Antibody variants against a RelE/StbE toxin

The starting design was an antibody Fv that lay across both strands and helices of its target, the RelE/StbE replicon stabilization toxin from Archaeoglobaceae.

Target: MKIYLDRDAAKQVKKLKEDERSRILRRIKALEVDPFLGKKLKGRENTYSLRVGKFRAIYEIHADRDEIWVLKIDLRSRVYDRI

Starting Fv: VH: QVQLPESGPRLVKPSETLSLTCSVSGESINRPRAIWTWIRQHPGKGLEWIGNIRYNGITNYSPSLKTRLTISIDTSKNQFYLRLNSATAADTAVYYCARMLFYYDVDYRSYSFEPVWGQGTTVTVSS VL: DIVMTQSPLSLPVTPGEPASISCRSSQSLVDSNGDNDVDWYLQKPGQSPQLLIYLTSERFSGVPDRFSGSGSGTYFTLKISRVEAEDVGVYYCMQDLQGPWTFGQGTKVEIK

Computed backbone of the complex, before any changes:
Amino acid sequence: MKIYLDRDAAKQVKKLKEDERSRILRRIKALEVDPFLGKKLKGRENTYSLRVGKFRAIYEIHADRDEIWVLKIDLRSRVYDRI
Amino acid sequence: QVQLPESGPRLVKPSETLSLTCSVSGESINRPRAIWTWIRQHPGKGLEWIGNIRYNGITNYSPSLKTRLTISIDTSKNQFYLRLNSATAADTAVYYCARMLFYYDVDYRSYSFEPVWGQGTTVTVSS
Amino acid sequence: DIVMTQSPLSLPVTPGEPASISCRSSQSLVDSNGDNDVDWYLQKPGQSPQLLIYLTSERFSGVPDRFSGSGSGTYFTLKISRVEAEDVGVYYCMQDLQGPWTFGQGTKVEIK
């Protein structure tokens, strides 16, 4: 599956320190091989949460387009409140 | 190549409904992260955002047009539509459809903003 | 509604010289991520608008490096380091921080 970061996630990654950004992008790229690495979120279709250190990435699987879209990356304590 | 031709009547009488179709070719309109957009440009004036729709029918409308405006989508026909009721001379404009799509490509490590604009169609509202 | 005000509205230029267009917003355009949500478009005569700059300073693919954007908060600038004949047209700033998305009035750039 091809992996894209949506506008908000892309902006959030842009502002991270280089070591954090590299770690997060590496973890996100692992979804290419295993799209179900994250935990499914209740109440949202095809939406998952992936833990990356102190951060959490929210992503959607669009199997009909062979795409994964990362919607948000934030501190774990705040990510769920804003979806 | 993705293309967004606009079509519909080029002359509309006052009080009638202005109706336009945007036909999407080169990709499926069923693209959850794309924003299917209508924008117009009055003669000799600037650009005005009308509204947009997502593949699942969720819309956002310009407040100044909201009471007369309907934007709809038909994913089976790969089209989205503009209806503006009770047309007046003030609705005379060039109408554009556009796809707005912003993302970061993880493989290329680059940002992409992929706007695609139609060529525009002139609609005249006149007796 | 966020009002975008461009200056100047008409900008006659001599080829090879720099040009600068400003855009002021009625309220801050800083989003929750700390980015300024301002885009710049060029509409060449008889054409659809084309994207030049997004997120204040990010150059769109294929846009020459003589175009640059800057600014923050409520004041934003598009600069052309050396104007070329192909740069004529109407330039628009746009905000997409919140709906309705709004454009500046446009700045007509023409060769004098």

Numbering is sequential along each chain. Antibody residues carry VH or VL, and unlabelled residues are the toxin's. Nothing was measured: all structures and outcomes here were computed predictions.

CDR-H3 ran along the strand from Ile3 to Leu5, with VH Tyr104 hydrogen-bonded to the Leu5 backbone. CDR-H1 sat near His62, Arg65 and Trp69, while acidic VL residues faced the basic helix bearing Arg7, Lys11, Lys14 and Lys15. This design was the first baseline.

1. VL N33Y was predicted to be neutral. In CDR-L1, asparagine had touched Lys11 and hydrogen-bonded to Gln12. Tyrosine did both and also lay against Gln12 and Lys15, but the extra contact brought no advantage, and the baseline stayed.

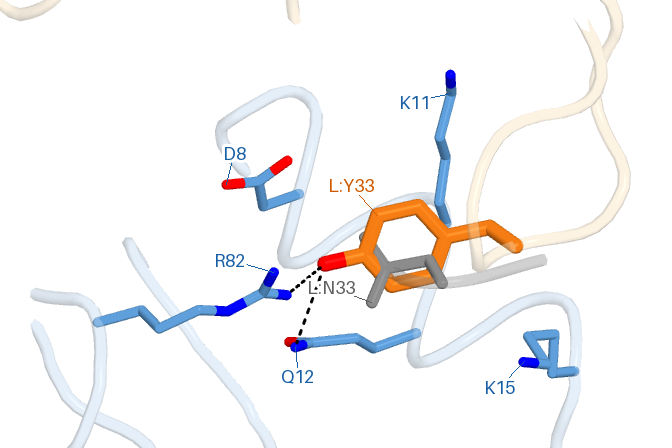
VL N33Y near Lys11, Gln12 and Lys15, with the old side chain gray, the new one orange and the target's residues blue. Here and below, any dashes link polar atoms that lie close in one sampled model; the text counts only contacts that most of the models share.

2. VH R54Y, VH Y104F and VL N33Y together ranked level with the baseline and were not kept. VH 54, in CDR-H2, made no lasting contact either way, and VL Tyr33 spread along the helix without the Gln12 hydrogen bond. VH Phe104 preserved the backbone bond and the packing against Leu5, Ala10 and Leu25, suggesting that the hydroxyl was dispensable.

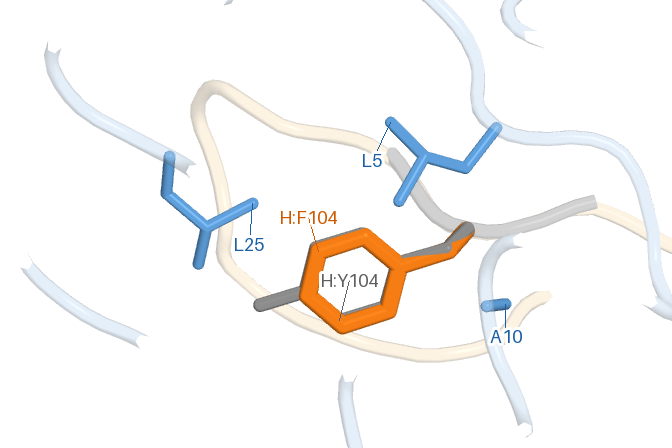
VH Y104F beside Leu5, Ala10 and Leu25.

3. With VH F102L, VH Y111E and VL E58Y, predicted affinity was far lower. VH Phe102 had rested on Arg7, VH Tyr111 on Ala10 and Lys14, and VL Glu58 had paired with Lys14. The variant could not be placed reliably, so its contacts were unknown. Losing two rings and a salt bridge along one helix may have been too much.

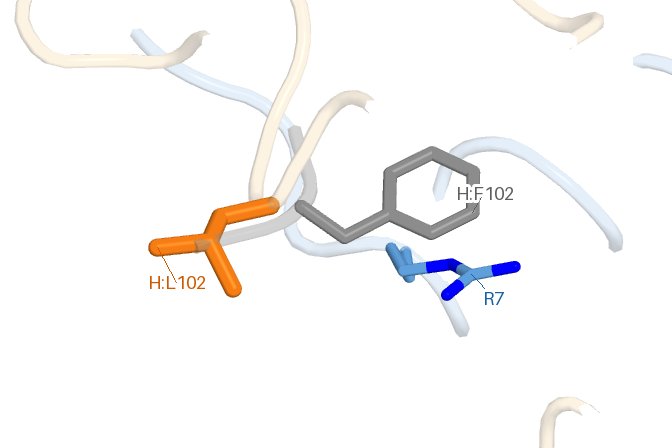
VH F102L beside Arg7.

4. VH R33G ranked far higher. This CDR-H1 arginine had formed salt bridges with Asp6 and Glu60 and leaned on Trp69 and Leu71, whereas glycine only grazed Trp69. However, VH Arg31 and VH Pro32 now reached Trp69, and the proline also met Leu71. Removing a bulky side chain probably let the loop settle onto this hydrophobic patch, outweighing the lost salt bridges. The variant became the baseline.

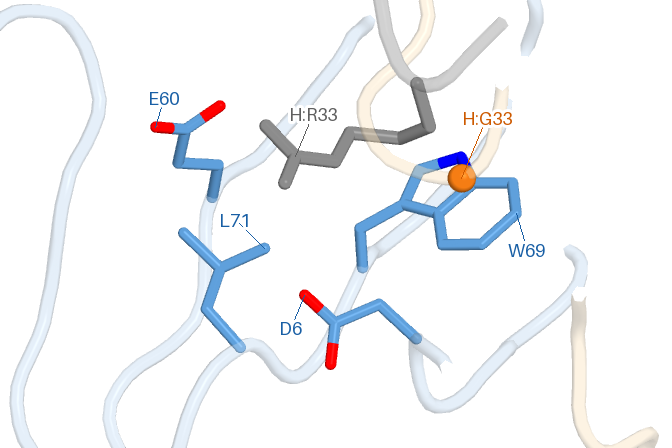
VH R33G near Asp6, Glu60, Trp69 and Leu71.

5. VH R31L left predicted affinity about unchanged and was set aside. Arginine had paired with Glu67 but also sat close to the like-charged Arg65. Leucine still lay against Arg65 and Trp69, so losing an attraction and a repulsion together may have evened out.

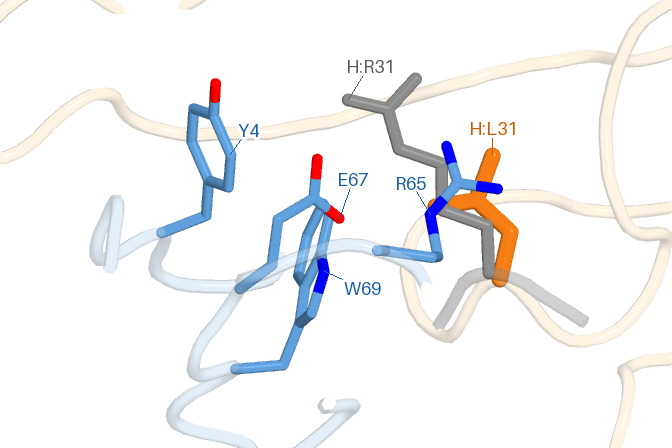
VH R31L near Arg65, Glu67 and Trp69.

6. VH Y103N was predicted to be strongly deleterious. Asparagine touched Tyr4 and Trp69, just as this CDR-H3 tyrosine had, but a small polar amide presumably covered those rings poorly. Elsewhere, VH Arg31 lost Trp69 and VL Asp35 lost its salt bridge with Lys14.

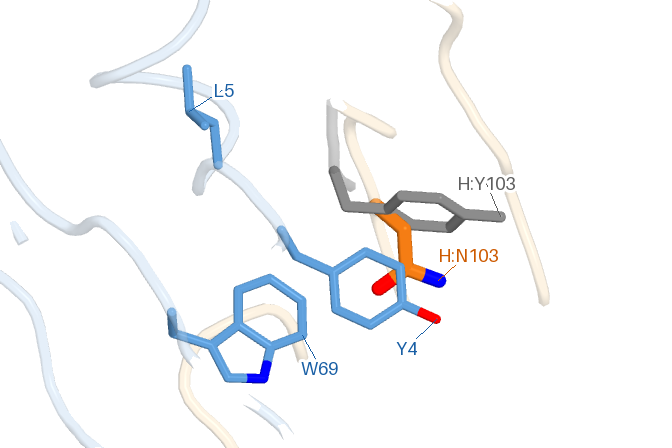
VH Y103N beside Tyr4 and Trp69.

7. The variant with VH R31S, VH Y111R and VL N33Y was predicted to bind much more weakly. VH Ser31 gave up Glu67 and Trp69, and VL 33 shifted from Lys14 to Ala10. VH Tyr111 had lain against Ala10 and Lys14 and hydrogen-bonded to the Ala10 backbone; arginine instead brought positive charge near Arg7. Repulsion was a plausible cause, though both salt bridges to Lys2 also disappeared.

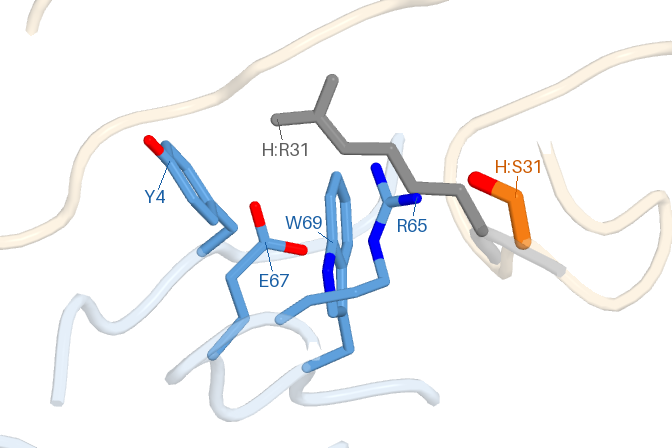
VH R31S near Arg65, Glu67 and Trp69.

8. Combining VH R31E, D107S and Y111I was predicted to be neutral, leaving the baseline in place. VH Glu31 turned repulsion from Arg65 into a salt bridge. VH Ser107 traded salt bridges with Lys2 and Lys29 for a hydrogen bond to Glu32, removing another like-charge pairing. VH Ile111 only brushed Lys14, so gains may have masked losses.

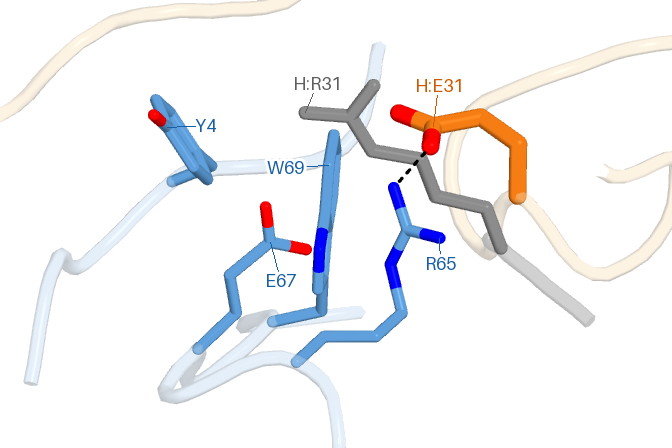
VH R31E near Arg65, Glu67 and Trp69.

9. VH D107E ranked alongside the baseline and was not adopted. The longer acid held on to Lys2 and escaped Glu32 but lost Lys29, while VH Asp105 lost its own bridge to Lys2. These flexible lysines seemed to tolerate different pairings.

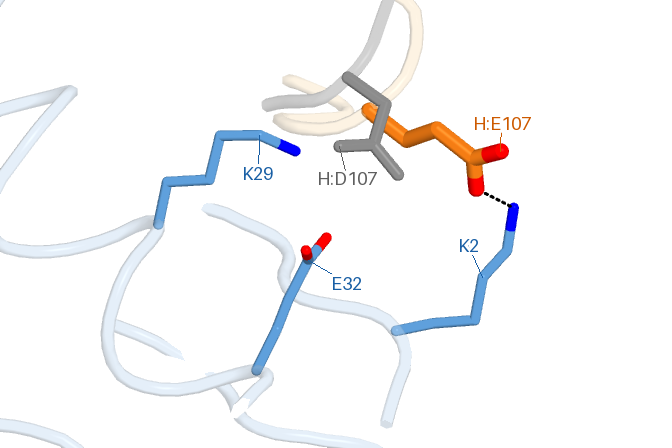
VH D107E among Lys2, Lys29 and Glu32.

10. For VL N33D, predicted affinity was about the same, and the baseline stayed. Aspartate rested against Lys14 as asparagine had. An acid might have suited this basic helix, but no salt bridge formed.

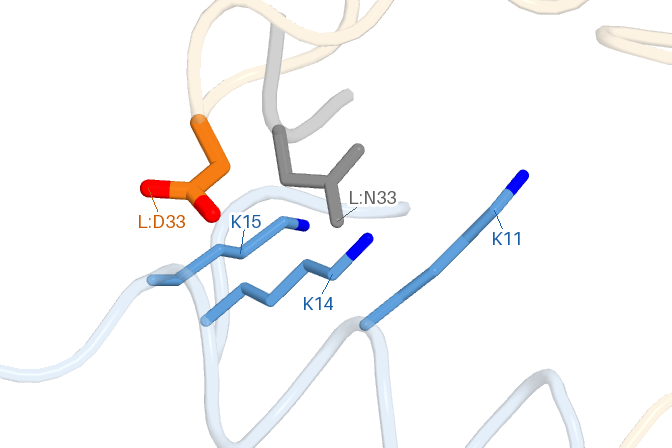
VL N33D near Lys11, Lys14 and Lys15.

11. VH I58D, VH F113N and VL W101R together ranked lower. None of these positions touched the toxin consistently before or after, so direct contacts did not explain the result. Replacing three hydrophobic residues with polar ones may have disturbed the loops' support, since VH Pro32 lost Leu71 and VL Asn33 lost Lys14.

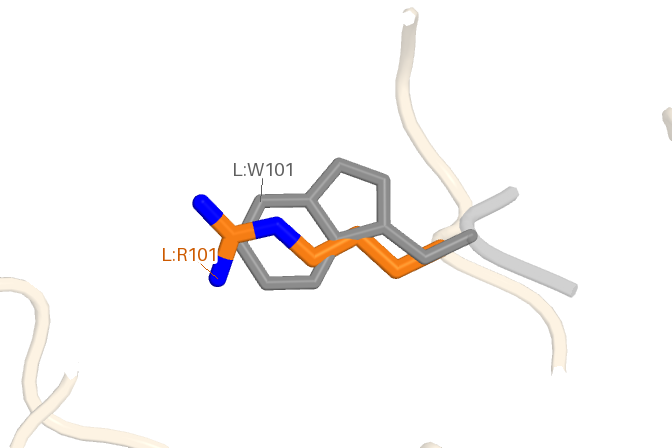
VL W101R, with no target residue close enough to be drawn.

12. The set of VH Y104L, VH D105E and VL D37S was predicted to be deleterious. VH Leu104 kept its contacts with Leu5 and Ala10, and VH Glu105 still paired with Lys2. VL Ser37, however, lost aspartate's salt bridges with Arg7 and Lys11. That was the most visible loss, although the smaller side chain at VH 104 could have contributed.

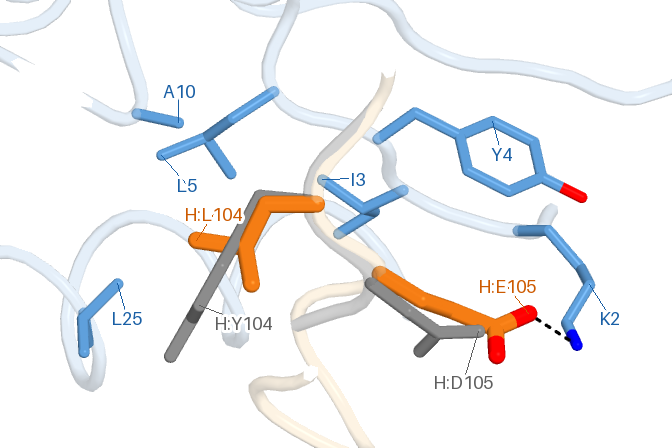
VH Y104L and D105E near Lys2, Tyr4, Leu5 and Ala10.

13. VH E27L, VH Y103D and VL D31S gave a variant that ranked far lower. No dependable binding mode emerged. VH Glu27 and VL Asp31 had only skimmed Arg65 and Lys11, so suspicion fell on replacing the ring against Tyr4 and Trp69 with a small charged group, in line with variant 6.

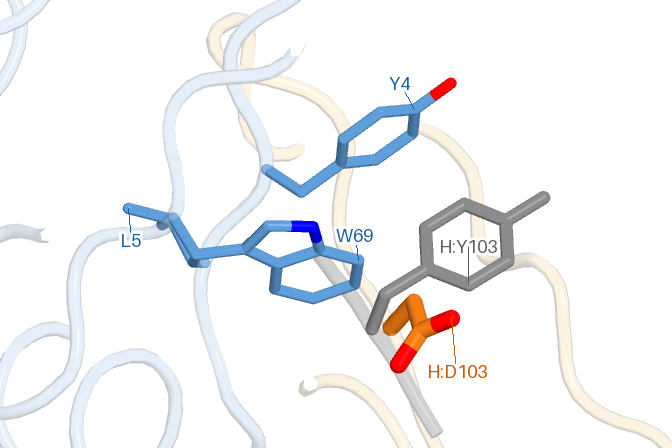
VH Y103D beside Tyr4 and Trp69.

14. Predicted affinity fell sharply with VH Y55F, Y103W and Y111G. VH Phe55 lacked the hydroxyl that had bonded to Glu60, and VH Gly111 surrendered all contact with Ala10 and Lys14. VH Trp103 still met Tyr4 and Trp69, but CDR-H1 lost several contacts nearby, perhaps through crowding. No single edit could be blamed.

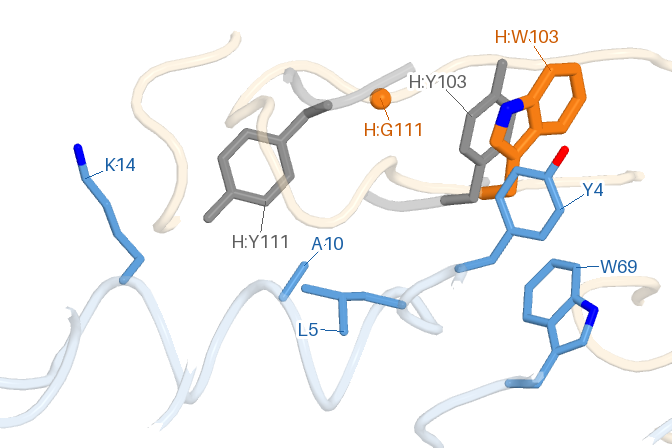
VH Y103W and Y111G near Tyr4, Trp69, Ala10 and Lys14.

15. With VH R31L, VH Y104F and VL D35E, the Fv was predicted to bind more tightly. VH Leu31 lay against Arg65 without repulsion, giving up Glu67 and Trp69. VH Phe104 added Leu25 to its contacts with Leu5 and Ala10, as suited a more hydrophobic ring. VL Glu35 rested on Lys14 where aspartate had formed a salt bridge. VH R31L had been neutral alone and the others were never isolated, so the credit belonged to the combination, which became the baseline.

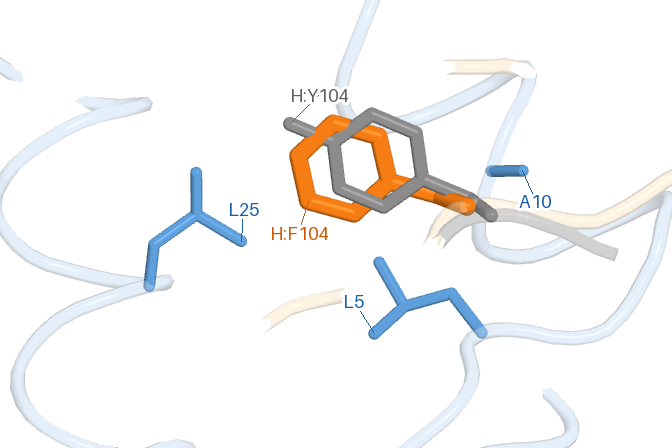
VH Y104F against Leu5, Ala10 and Leu25.

16. VH Y111R on its own ranked lower. Tyrosine had covered Ala10 and Lys14 and, in this baseline, hydrogen-bonded to the Lys14 backbone. Arginine kept only the packing against Lys14 and placed like charges together, probably a poor match for this basic helix.

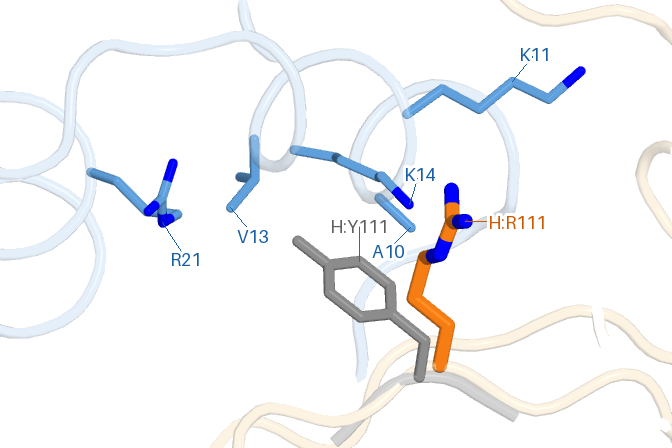
VH Y111R near Ala10, Lys11 and Lys14.

17. VH Y111R joined by VL N33Y and VL W101I was predicted to bind more weakly. VH Arg111 again faced Lys14, and VL Ile101, like tryptophan, made no lasting contact. VL Tyr33 extended from Lys15 to Lys11 and Gln12, but that apparently could not offset the arginine.

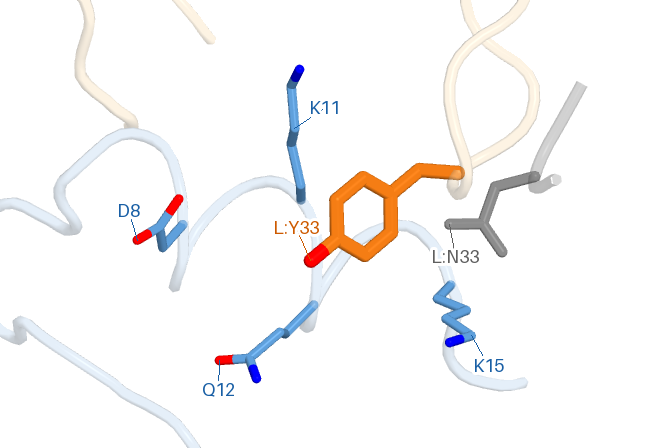
VL N33Y near Lys11, Gln12 and Lys15, with the old binder laid onto the new pose.

The best design overall was variant 15, carrying VH R31L, VH R33G, VH Y104F and VL D35E. It ranked far higher than the start, and its interface was modelled with confidence.

Final Fv: VH: QVQLPESGPRLVKPSETLSLTCSVSGESINLPGAIWTWIRQHPGKGLEWIGNIRYNGITNYSPSLKTRLTISIDTSKNQFYLRLNSATAADTAVYYCARMLFYFDVDYRSYSFEPVWGQGTTVTVSS VL: DIVMTQSPLSLPVTPGEPASISCRSSQSLVDSNGENDVDWYLQKPGQSPQLLIYLTSERFSGVPDRFSGSGSGTYFTLKISRVEAEDVGVYYCMQDLQGPWTFGQGTKVEIK

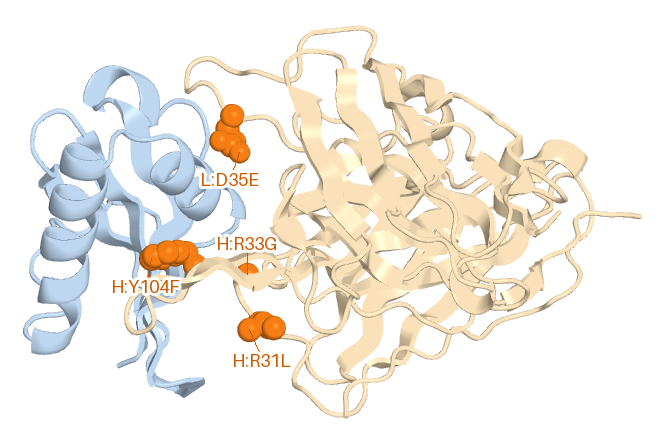
The whole final complex, with the target pale blue, the binder pale orange and side chains that differ from the start as orange spheres.

For this toxin, the predictions favored a CDR-H3 whose backbone bonded to Ile3, Leu5 and Arg7 through VH 106, 104 and 102, with rings covering the surface alongside. That meant tyrosine at VH 103 against Tyr4 and Trp69, phenylalanine or tyrosine at VH 104 toward Leu5, Ala10 and Leu25, and probably phenylalanine at VH 102 against Arg7. Tyrosine suited VH 111, although isoleucine was tolerated in one combination. In CDR-H1, glycine was strongly preferred to arginine at VH 33, apparently leaving room beside Trp69.

Around that core, the modelled interface used acids at VL 37 and VL 96 to meet Lys11 and Arg7, while VH 31, VH 107 and VL 33 accepted several side chains. The predictions argued against small polar residues at VH 103, arginine at VH 111 and, less certainly, polar replacements for hydrophobic residues behind the contact loops.